# Substitutions in an antibody Fv against TsuB

The starting design was an antibody Fv that sat across a loop and the neighbouring helices of the putative sulfur carrier protein TsuB. All structures and binding outcomes here were predicted by computer, and none was measured.

Target: MVIKKLDVVTQVCPFPLIEAKAALAEMVSGDELVIEFDCTQATEAIPQWAAEEGHAITDYQQIGDAAWSITVQKA

Starting design: VH: QITLKESGPTLVKPTQTLTLTCTFSGFSMSDPFVAVSWIRQPPGKALEWLASINSKDYKDYNPSLKSRLTVTKDTSKNQVVLTMTNMDPVDTATYYCARQLPQYFGYWGQGTLVTVSS VL: DIQMTQSPSSLSTSVGDRVTITCRASQDVRIYLAWYQQKPGKAPKLLIYDASNLLSGVASRFSGSGSGTDFTFTISSLQPEDVATYFCQQTWSESPTFGQGTKLEIK

Folding the sequences together gives this model.
Amino acid sequence: MVIKKLDVVTQVCPFPLIEAKAALAEMVSGDELVIEFDCTQATEAIPQWAAEEGHAITDYQQIGDAAWSITVQKA
Amino acid sequence: QITLKESGPTLVKPTQTLTLTCTFSGFSMSDPFVAVSWIRQPPGKALEWLASINSKDYKDYNPSLKSRLTVTKDTSKNQVVLTMTNMDPVDTATYYCARQLPQYFGYWGQGTLVTVSS
Amino acid sequence: DIQMTQSPSSLSTSVGDRVTITCRASQDVRIYLAWYQQKPGKAPKLLIYDASNLLSGVASRFSGSGSGTDFTFTISSLQPEDVATYFCQQTWSESPTFGQGTKLEIK
């Protein structure tokens, strides 16, 4: 199991999701991607994408006043 | 003051490749919270988003046109370039570049009309 | 692609009248919908973001409401300078899409 961190703080929507998809495509089943972002829309868009693709969310926390971290485990 | 301006040919023939340049001022592609986009509007019709590029060189393309589109940037020149292959008369439109705010298009160029005709 | 359908496609009304334009999305877009004004020969101008938030410097007669799939744009009292085409736009998906527009004229 590999854990990769993706820092997309300061990126406007929809680029946090676009970068997350690109990163996860290079990973294998069971690997985890930690996504740090501050685009508020991505708090809804990343979970929706994970659900549609069957990926698990293994962690979800606020890391600042307007910043979040979501961990996506590739299905 | 943020400004954007489109430049390139105003007349192309069918099958030719269109290259448009967006030159902007008042911001840099290296700034936080920056993405630049291309949107077109056929005469009397709806706006159609084409492509976007962010500061990290990630790109987002309209899936119906993706095989024909390339967007690139030159941060030192404050330019974003759109290339669209295999032009057809139905591609006749005014082409705009815009900066996002944050996911909405808050700053627009004046637009350039591109006519595709034999 | 999320399709955006506006109604009506055109309307003609009098100065001082209340104008209502609707926009329907083919899928749930939450609140991530904007309204633009476009005058002939000009680029669009953003008026409203996130369904109901008026951009700074935009006249208070403009308002927006809705969430999910059904959205409404209102001009409370039409002014002569409001003659334009109005577009909605969703940005929920990675592929933003626009309504076909509503052409507003004064009788």
């Amino acid at each position: 199991m590999v854990i990769k961190k993706l820092d997309v703080v300061t990126q406007v929507c929809p680029f946090p999701l676009i970068e997350a998809k690109a990163a996860l495509a290079e990973m294998v089943s069971g690997d985890e991607l930690v996504i740090e972002f501050d685009c508020t829309q991505a708090t809804e868009a990343i979970p929706q994408w994970a659900a549609e693709e069957g990926h698990a969310i293994t962690d979800y926390q606020q890391i600042g006043d307007a910043a979040w971290s979501i961990t996506v485990q590739k299905a | 003051q943020i400004t954007l301006k489109e430049s390139g040919p105003t007349l192309v023939k069918p099958t030719q490749t269109l290259t448009l340049t967006c030159t902007f001022s008042g911001f840099s592609m290296s700034d936080p919270f920056v993405a630049v986009s291309w949107i077109r509007q056929p005469p009397g019709k709806a706006l159609e988003w084409l492509a976007s590029i962010n500061s990290k060189d990630y790109k987002d393309y309209n899936p119906s046109l993706k095989s024909r589109l390339t967007v690139t940037k030159d941060t030192s020149k404050n330019q974003v370039v759109l290339t669209m292959t295999n032009m057809d008369p139905v591609d006749t439109a005014t082409y705009y570049c815009a900066r996002q705010l944050p996911q909405y298009f808050g700053y627009w160029g004046q637009g350039t009309l591109v006519t595709v005709s034999s | 692609d999320i399709q955006m359908t506006q109604s009506p496609s055109s309307l003609s009304t009098s100065v001082g009248d209340r104008v209502t334009i609707t926009c329907r999305a083919s899928q749930d877009v939450r609140i991530y919908l904007a309204w633009y004004q476009q005058k002939p020969g000009k680029a669009p101008k953003l008026l409203i973001y996130d369904a109901s938030n008026l951009l700074s410097g935009v006249a208070s007669r403009f308002s927006g409401s809705g969430s999910g799939t059904d959205f409404t744009f209102t001009i409370s009292s039409l002014q002569p300078e409001d003659v334009a085409t109005y577009f909605c736009q969703q940005t929920w998906s990675e592929s933003p899409t626009f309504g076909q527009g509503t052409k507003l004229e004064i009788k």

Binder residues are marked HC (heavy chain) or LC (light chain) and numbered sequentially along each chain; unmarked residues belong to the target.

The HC gathered around helical Phe15, hydrogen bonded to the loop at Thr10, Gln11 and Cys13, and made a salt bridge with Glu19. The LC covered the helix bearing Gln41 and made salt bridges with Glu44 and Lys21.

## Trial 1: Leucine at HC 35

Leucine went in place of HC Ala35, which lay against Phe15. The variant ranked far worse than the start and had no reliable pose. There was probably too little room beside the ring for a branched side chain.

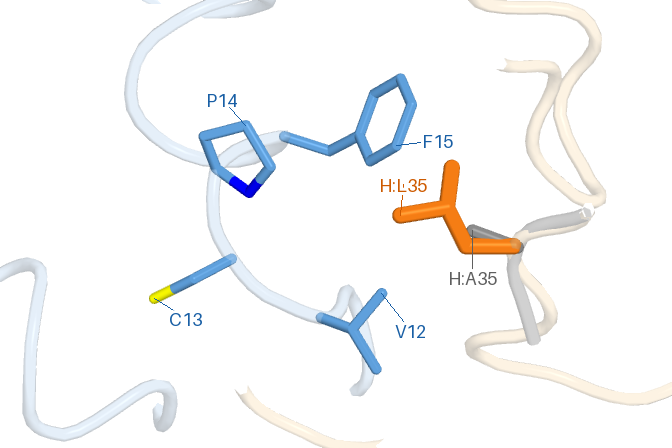
HC Leu35 (orange) in place of alanine (gray), overlaid on the earlier pose beside target Cys13 and Phe15 (blue). Throughout, dashed lines are the polar contacts of just the one model drawn; the text goes by what most predictions agree on, which may be fewer bonds.

## Trial 2: Alanine at HC 103, phenylalanine at LC 92

This trial put alanine in place of HC Gln103, which touched Cys13, and phenylalanine in place of LC Trp92, which covered Gln41, Glu44, Ala45 and Gln48. It came out far behind in the prediction, its placement uncertain. Either smaller side chain may have surrendered needed packing.

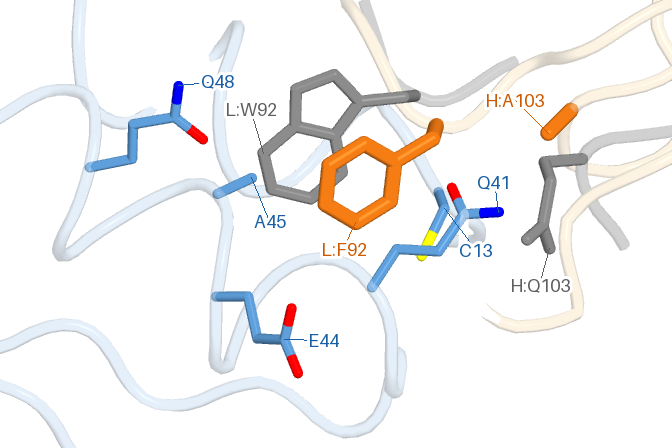
HC Ala103 and LC Phe92 with target Cys13, Gln41 and Glu44.

## Trial 3: Phenylalanine at HC 34, aspartate at HC 52

Phenylalanine stood in place of HC Val34, which grazed Val12, and aspartate in place of HC Ser52, which met Phe15. The pair ranked much lower and gave no dependable pose. Burying a charge against Phe15 could be costly, as could the added bulk.

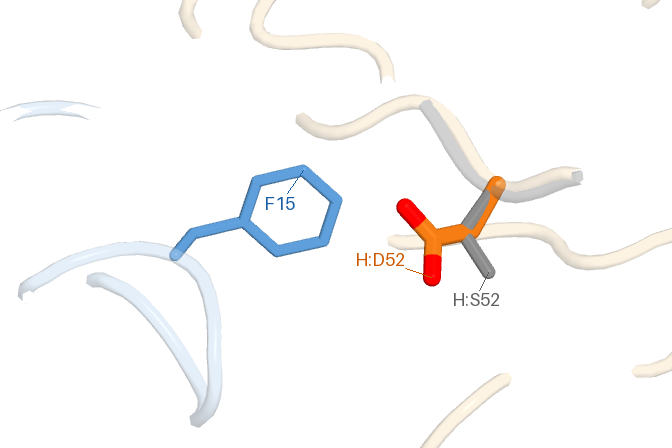
HC Asp52 overlaid on the earlier pose beside target Phe15.

## Trial 4: Asparagine at HC 100

Asparagine was tried in place of HC Gln100, which hydrogen bonded to the Cys13 backbone. The design ranked far worse and could not be placed reliably. One methylene shorter, the amide probably fell short of its partner.

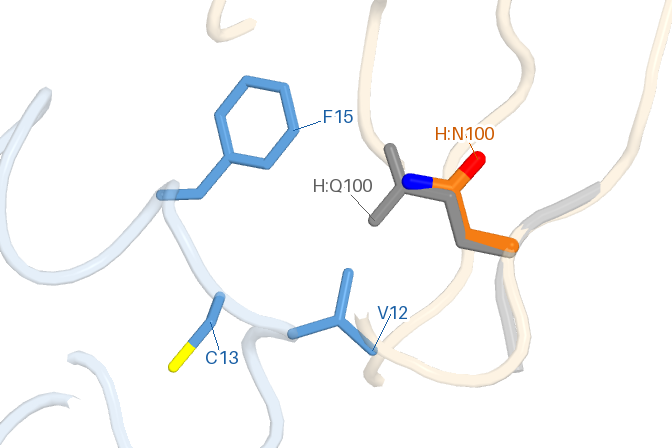
HC Asn100 on the earlier pose with target Val12, Cys13 and Phe15.

## Trial 5: Leucine at HC 60, glycine at LC 91

Leucine went in place of HC Asp60, which contacted Phe15 and Ile18, and glycine in place of LC Thr91, whose backbone bonded to Gln41. The ranking hardly moved, and the start remained the running best. Leucine kept Ile18, glycine only brushed Gln41, and HC Asn54 lost its bond to Glu19. A better hydrophobic match may have offset the losses.

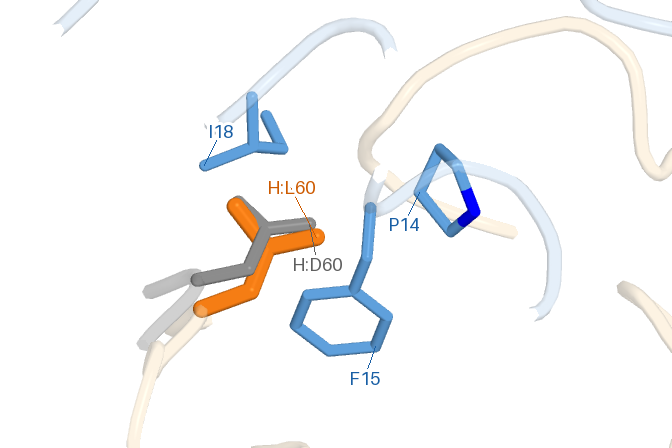
HC Leu60 with target Pro14, Phe15 and Ile18.

## Trial 6: Methionine at HC 58

The substitution was methionine in place of HC Tyr58, which rested on Phe15 and Glu19. It ranked about level and was not kept. Methionine reached the same residues, suggesting that a flexible nonpolar chain could stand in for the ring.

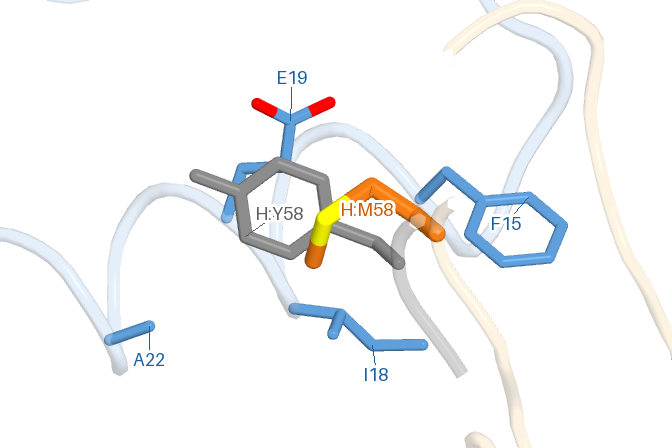
HC Met58 with target Phe15, Ile18 and Glu19.

## Trial 7: Glutamine at HC 102

Glutamine went in place of HC Pro102, which skimmed Val12 and Cys13. This came out ahead in the prediction and became the running best. Glutamine's contacts were just as faint and did not explain the gain; removing proline may have relaxed the loop.

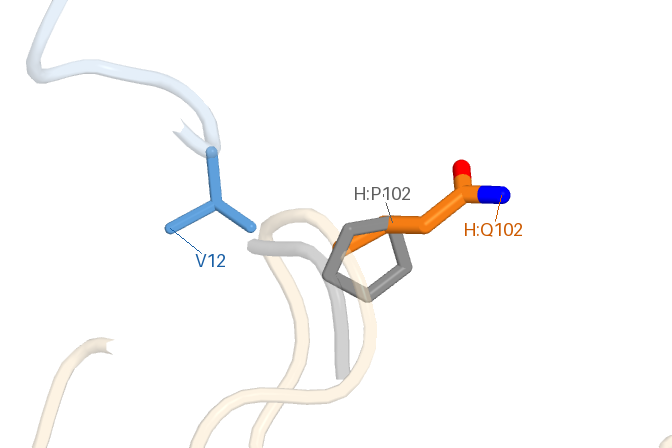
HC Gln102 beside target Val12.

## Trial 8: Glutamine at HC 60, histidine at LC 30

Glutamine in place of HC Asp60, beside Phe15 and Ile18, accompanied histidine in place of LC Arg30, the salt-bridge partner of Glu44. The variant ranked far below the running best. Glutamine retained Ile18, while histidine offered Glu44 only a hydrogen bond. The lost charge pair was a plausible cause, though it was not isolated.

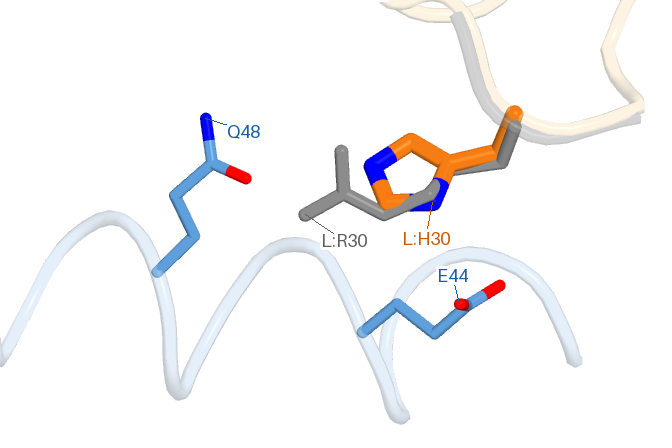
LC His30 with target Glu44 and Gln48.

## Trial 9: Tryptophan at HC 52, lysine at HC 54

Tryptophan went in place of HC Ser52 and lysine in place of HC Asn54. Both old residues touched Phe15, and the asparagine bonded to Gln11 and Glu19. The result ranked much worse, without a trustworthy pose. Crowding around Phe15 or broken hydrogen bonds could account for it.

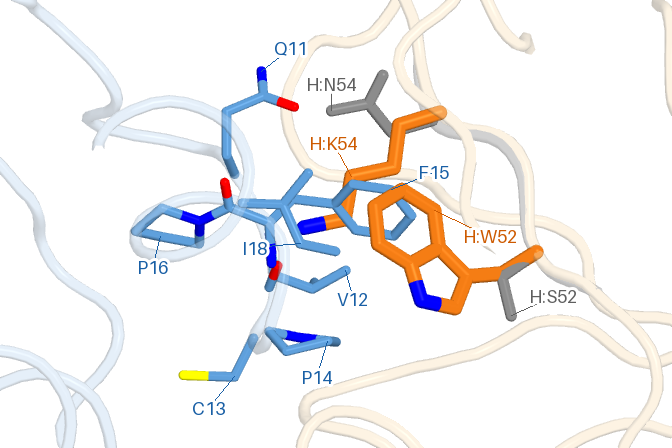
HC Trp52 and HC Lys54 on the earlier pose with target Gln11 and Phe15.

## Trial 10: Methionine at HC 59, asparagine at LC 92

This variant had methionine in place of HC Lys59, which scarcely reached Phe15 and Ile18, and asparagine in place of LC Trp92, which lay along the Gln41 helix. It fell far behind in the prediction, with no settled pose. Suspicion fell on losing the broad indole, although methionine may have contributed.

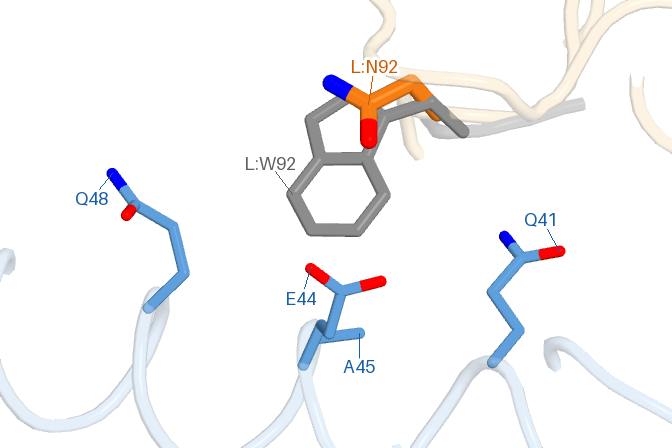
LC Asn92 on the earlier pose with target Gln41, Glu44 and Ala45.

## Trial 11: Histidine at HC 58

Histidine was put in place of HC Tyr58, against Phe15 and Glu19. It ranked far lower, and its placement was uncertain. Since methionine had been tolerated, this position seemed to need nonpolar surface more than aromaticity.

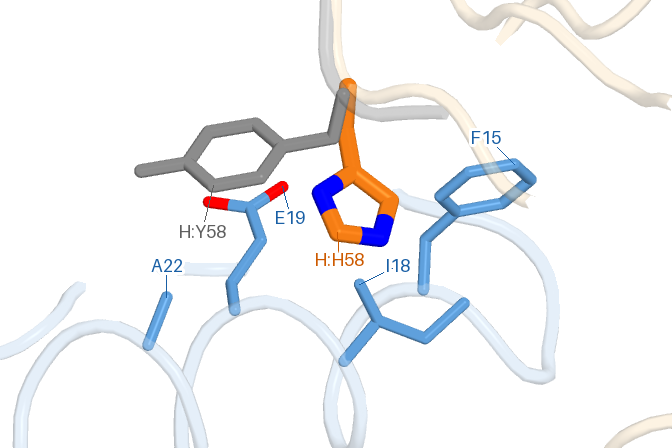
HC His58 on the earlier pose with target Phe15 and Glu19.

## Trial 12: Phenylalanine at HC 32 and HC 56

Phenylalanine went in place of both HC Pro32, which touched Thr10, and HC Lys56, which contacted Gln11, bonded to the Asp7 backbone and paired with Glu19. The design ranked far worse and lacked a reliable pose. A ring could not supply lysine's charge, a likely cost, though either ring might also have clashed.

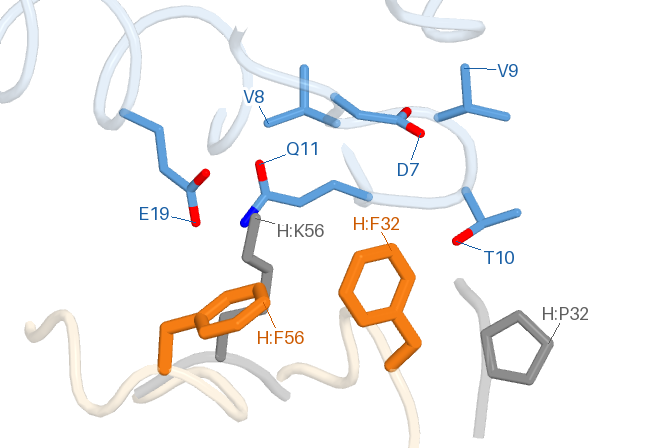
HC Phe32 and HC Phe56 with target Asp7, Thr10 and Glu19.

## Trial 13: Glutamine at LC 91

Glutamine stood in place of LC Thr91, whose backbone bonded to Gln41. The prediction was essentially unchanged, and threonine stayed. The bond persisted, presumably because it depended little on the side chain.

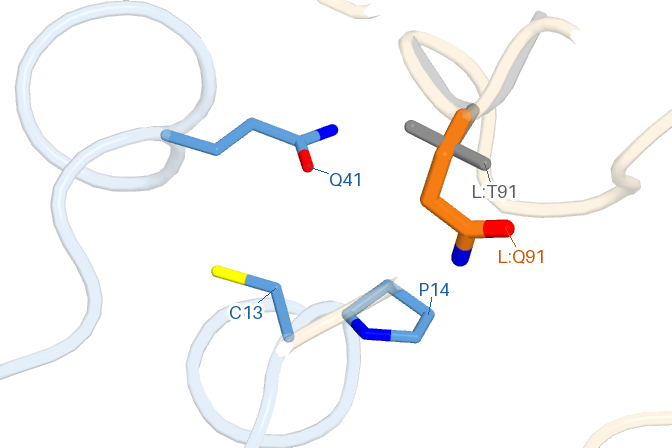
LC Gln91 with target Cys13, Pro14 and Gln41.

## Trial 14: Phenylalanine at HC 60 and LC 94

Phenylalanine went in place of HC Asp60, next to Phe15 and Ile18, and of LC Glu94, which touched Leu17 and Ile18 and paired with Lys21. This came out far behind, with no convincing pose. The rings may have crowded Ile18, and neither could form a salt bridge.

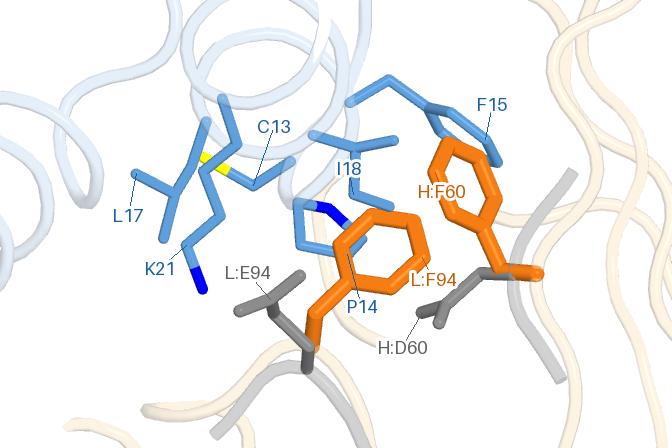
HC Phe60 and LC Phe94 on the earlier pose with target Phe15, Ile18 and Lys21.

## Trial 15: Lysine at LC 30, aspartate at LC 94

Lysine in place of LC Arg30 and aspartate in place of LC Glu94 changed the salt-bridge partners of Glu44 and Lys21, respectively. The pair ranked lower. Aspartate still held Lys21 and touched Pro14 and Ile18, but lysine left Glu44 and bonded to Gln48. Side-chain shape apparently mattered as well as charge.

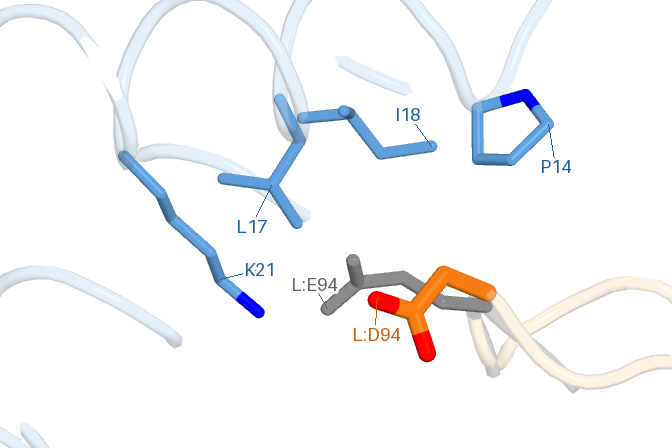
LC Asp94 with target Pro14, Ile18 and Lys21.

## Trial 16: Leucine at HC 60, glycine at LC 91

Leucine again went in place of HC Asp60, beside Phe15 and Ile18, with glycine in place of LC Thr91, bonded to Gln41. The design ranked higher and became the running best. As before, leucine met Ile18 and glycine grazed Gln41. HC Gln103 lost a bond to Gln41, but HC Gln102 now leaned on Val12 and bonded to the Cys13 backbone. The pair had been neutral with HC Pro102, so it may have helped by letting that glutamine settle against the target.

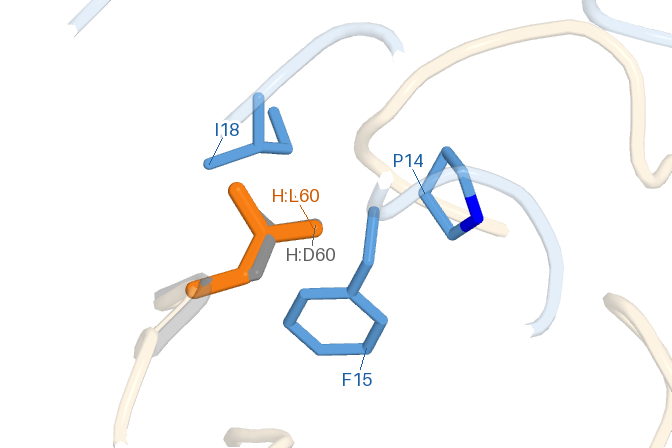
HC Leu60 beside target Pro14, Phe15 and Ile18.

## Trial 17: Serine at HC 33, phenylalanine at HC 58

Serine went in place of HC Phe33, which touched Thr10 and shared a backbone hydrogen bond with it, and phenylalanine in place of HC Tyr58, on Phe15 and Glu19. The pair came out ahead and was carried forward. Both kept their packing, and HC Gln103 gained contact with Gln41. However, the Thr10 bond disappeared, along with some neighbouring contacts to Thr10 and Gln11. The contacts did not clearly explain the gain, though a less polar ring may have suited Phe15.

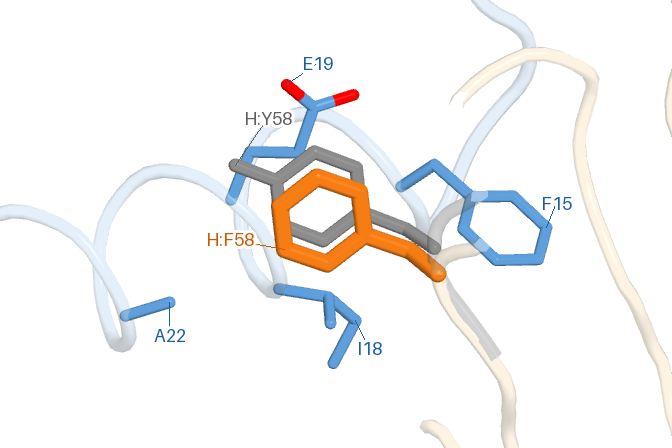
HC Phe58 with target Phe15, Ile18 and Glu19.

## Trial 18: Glycine at HC 33, tyrosine at LC 30

Glycine stood in place of HC Ser33, on Thr10, and tyrosine in place of LC Arg30, which paired with Glu44 and bonded to Gln48. The variant ranked worse than the running best. Glycine only skimmed the target loop, tyrosine met Glu44 without a salt bridge, and HC Asn54 lost its bond to Glu19. Either substitution could have been responsible.

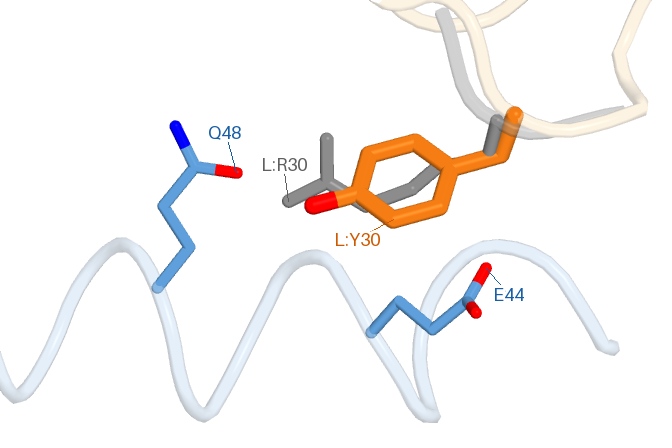
LC Tyr30 with target Glu44 and Gln48.

## The overall best design

The design from trial 17 ranked best, far ahead of the start, with a confidently predicted interface. It carried HC Ser33, HC Phe58, HC Leu60, HC Gln102 and LC Gly91.

Final design: VH: QITLKESGPTLVKPTQTLTLTCTFSGFSMSDPSVAVSWIRQPPGKALEWLASINSKDFKLYNPSLKSRLTVTKDTSKNQVVLTMTNMDPVDTATYYCARQLQQYFGYWGQGTLVTVSS VL: DIQMTQSPSSLSTSVGDRVTITCRASQDVRIYLAWYQQKPGKAPKLLIYDASNLLSGVASRFSGSGSGTDFTFTISSLQPEDVATYFCQQGWSESPTFGQGTKLEIK

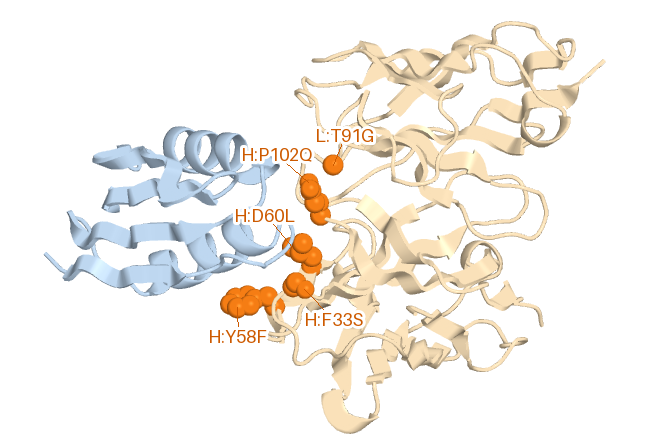
The final complex, with the target pale blue, the binder pale orange and the side chains changed from the start as orange spheres.

## What TsuB wants from a binder

Around Phe15 and Ile18, the predictions favored a close fit: small side chains at HC 35 and HC 52, nonpolar surface at HC 58, and leucine at HC 60 when accompanied by LC Gly91 and HC Gln102. Along the target loop they favored amides, with HC Asn54 at Gln11 and glutamines at HC 100, 102 and 103 near Cys13.

They also favored the broad ring of LC Trp92 on the Gln41 helix, and salt bridges from HC Lys56 to Glu19, LC Arg30 to Glu44 and LC Glu94 to Lys21. These positions were only changed in paired substitutions, so their individual weights remained uncertain. The changes to avoid, by these predictions, were added bulk at the small positions beside Phe15, histidine at HC 58, a shorter amide at HC 100, and loss of the tryptophan or the charge pairs.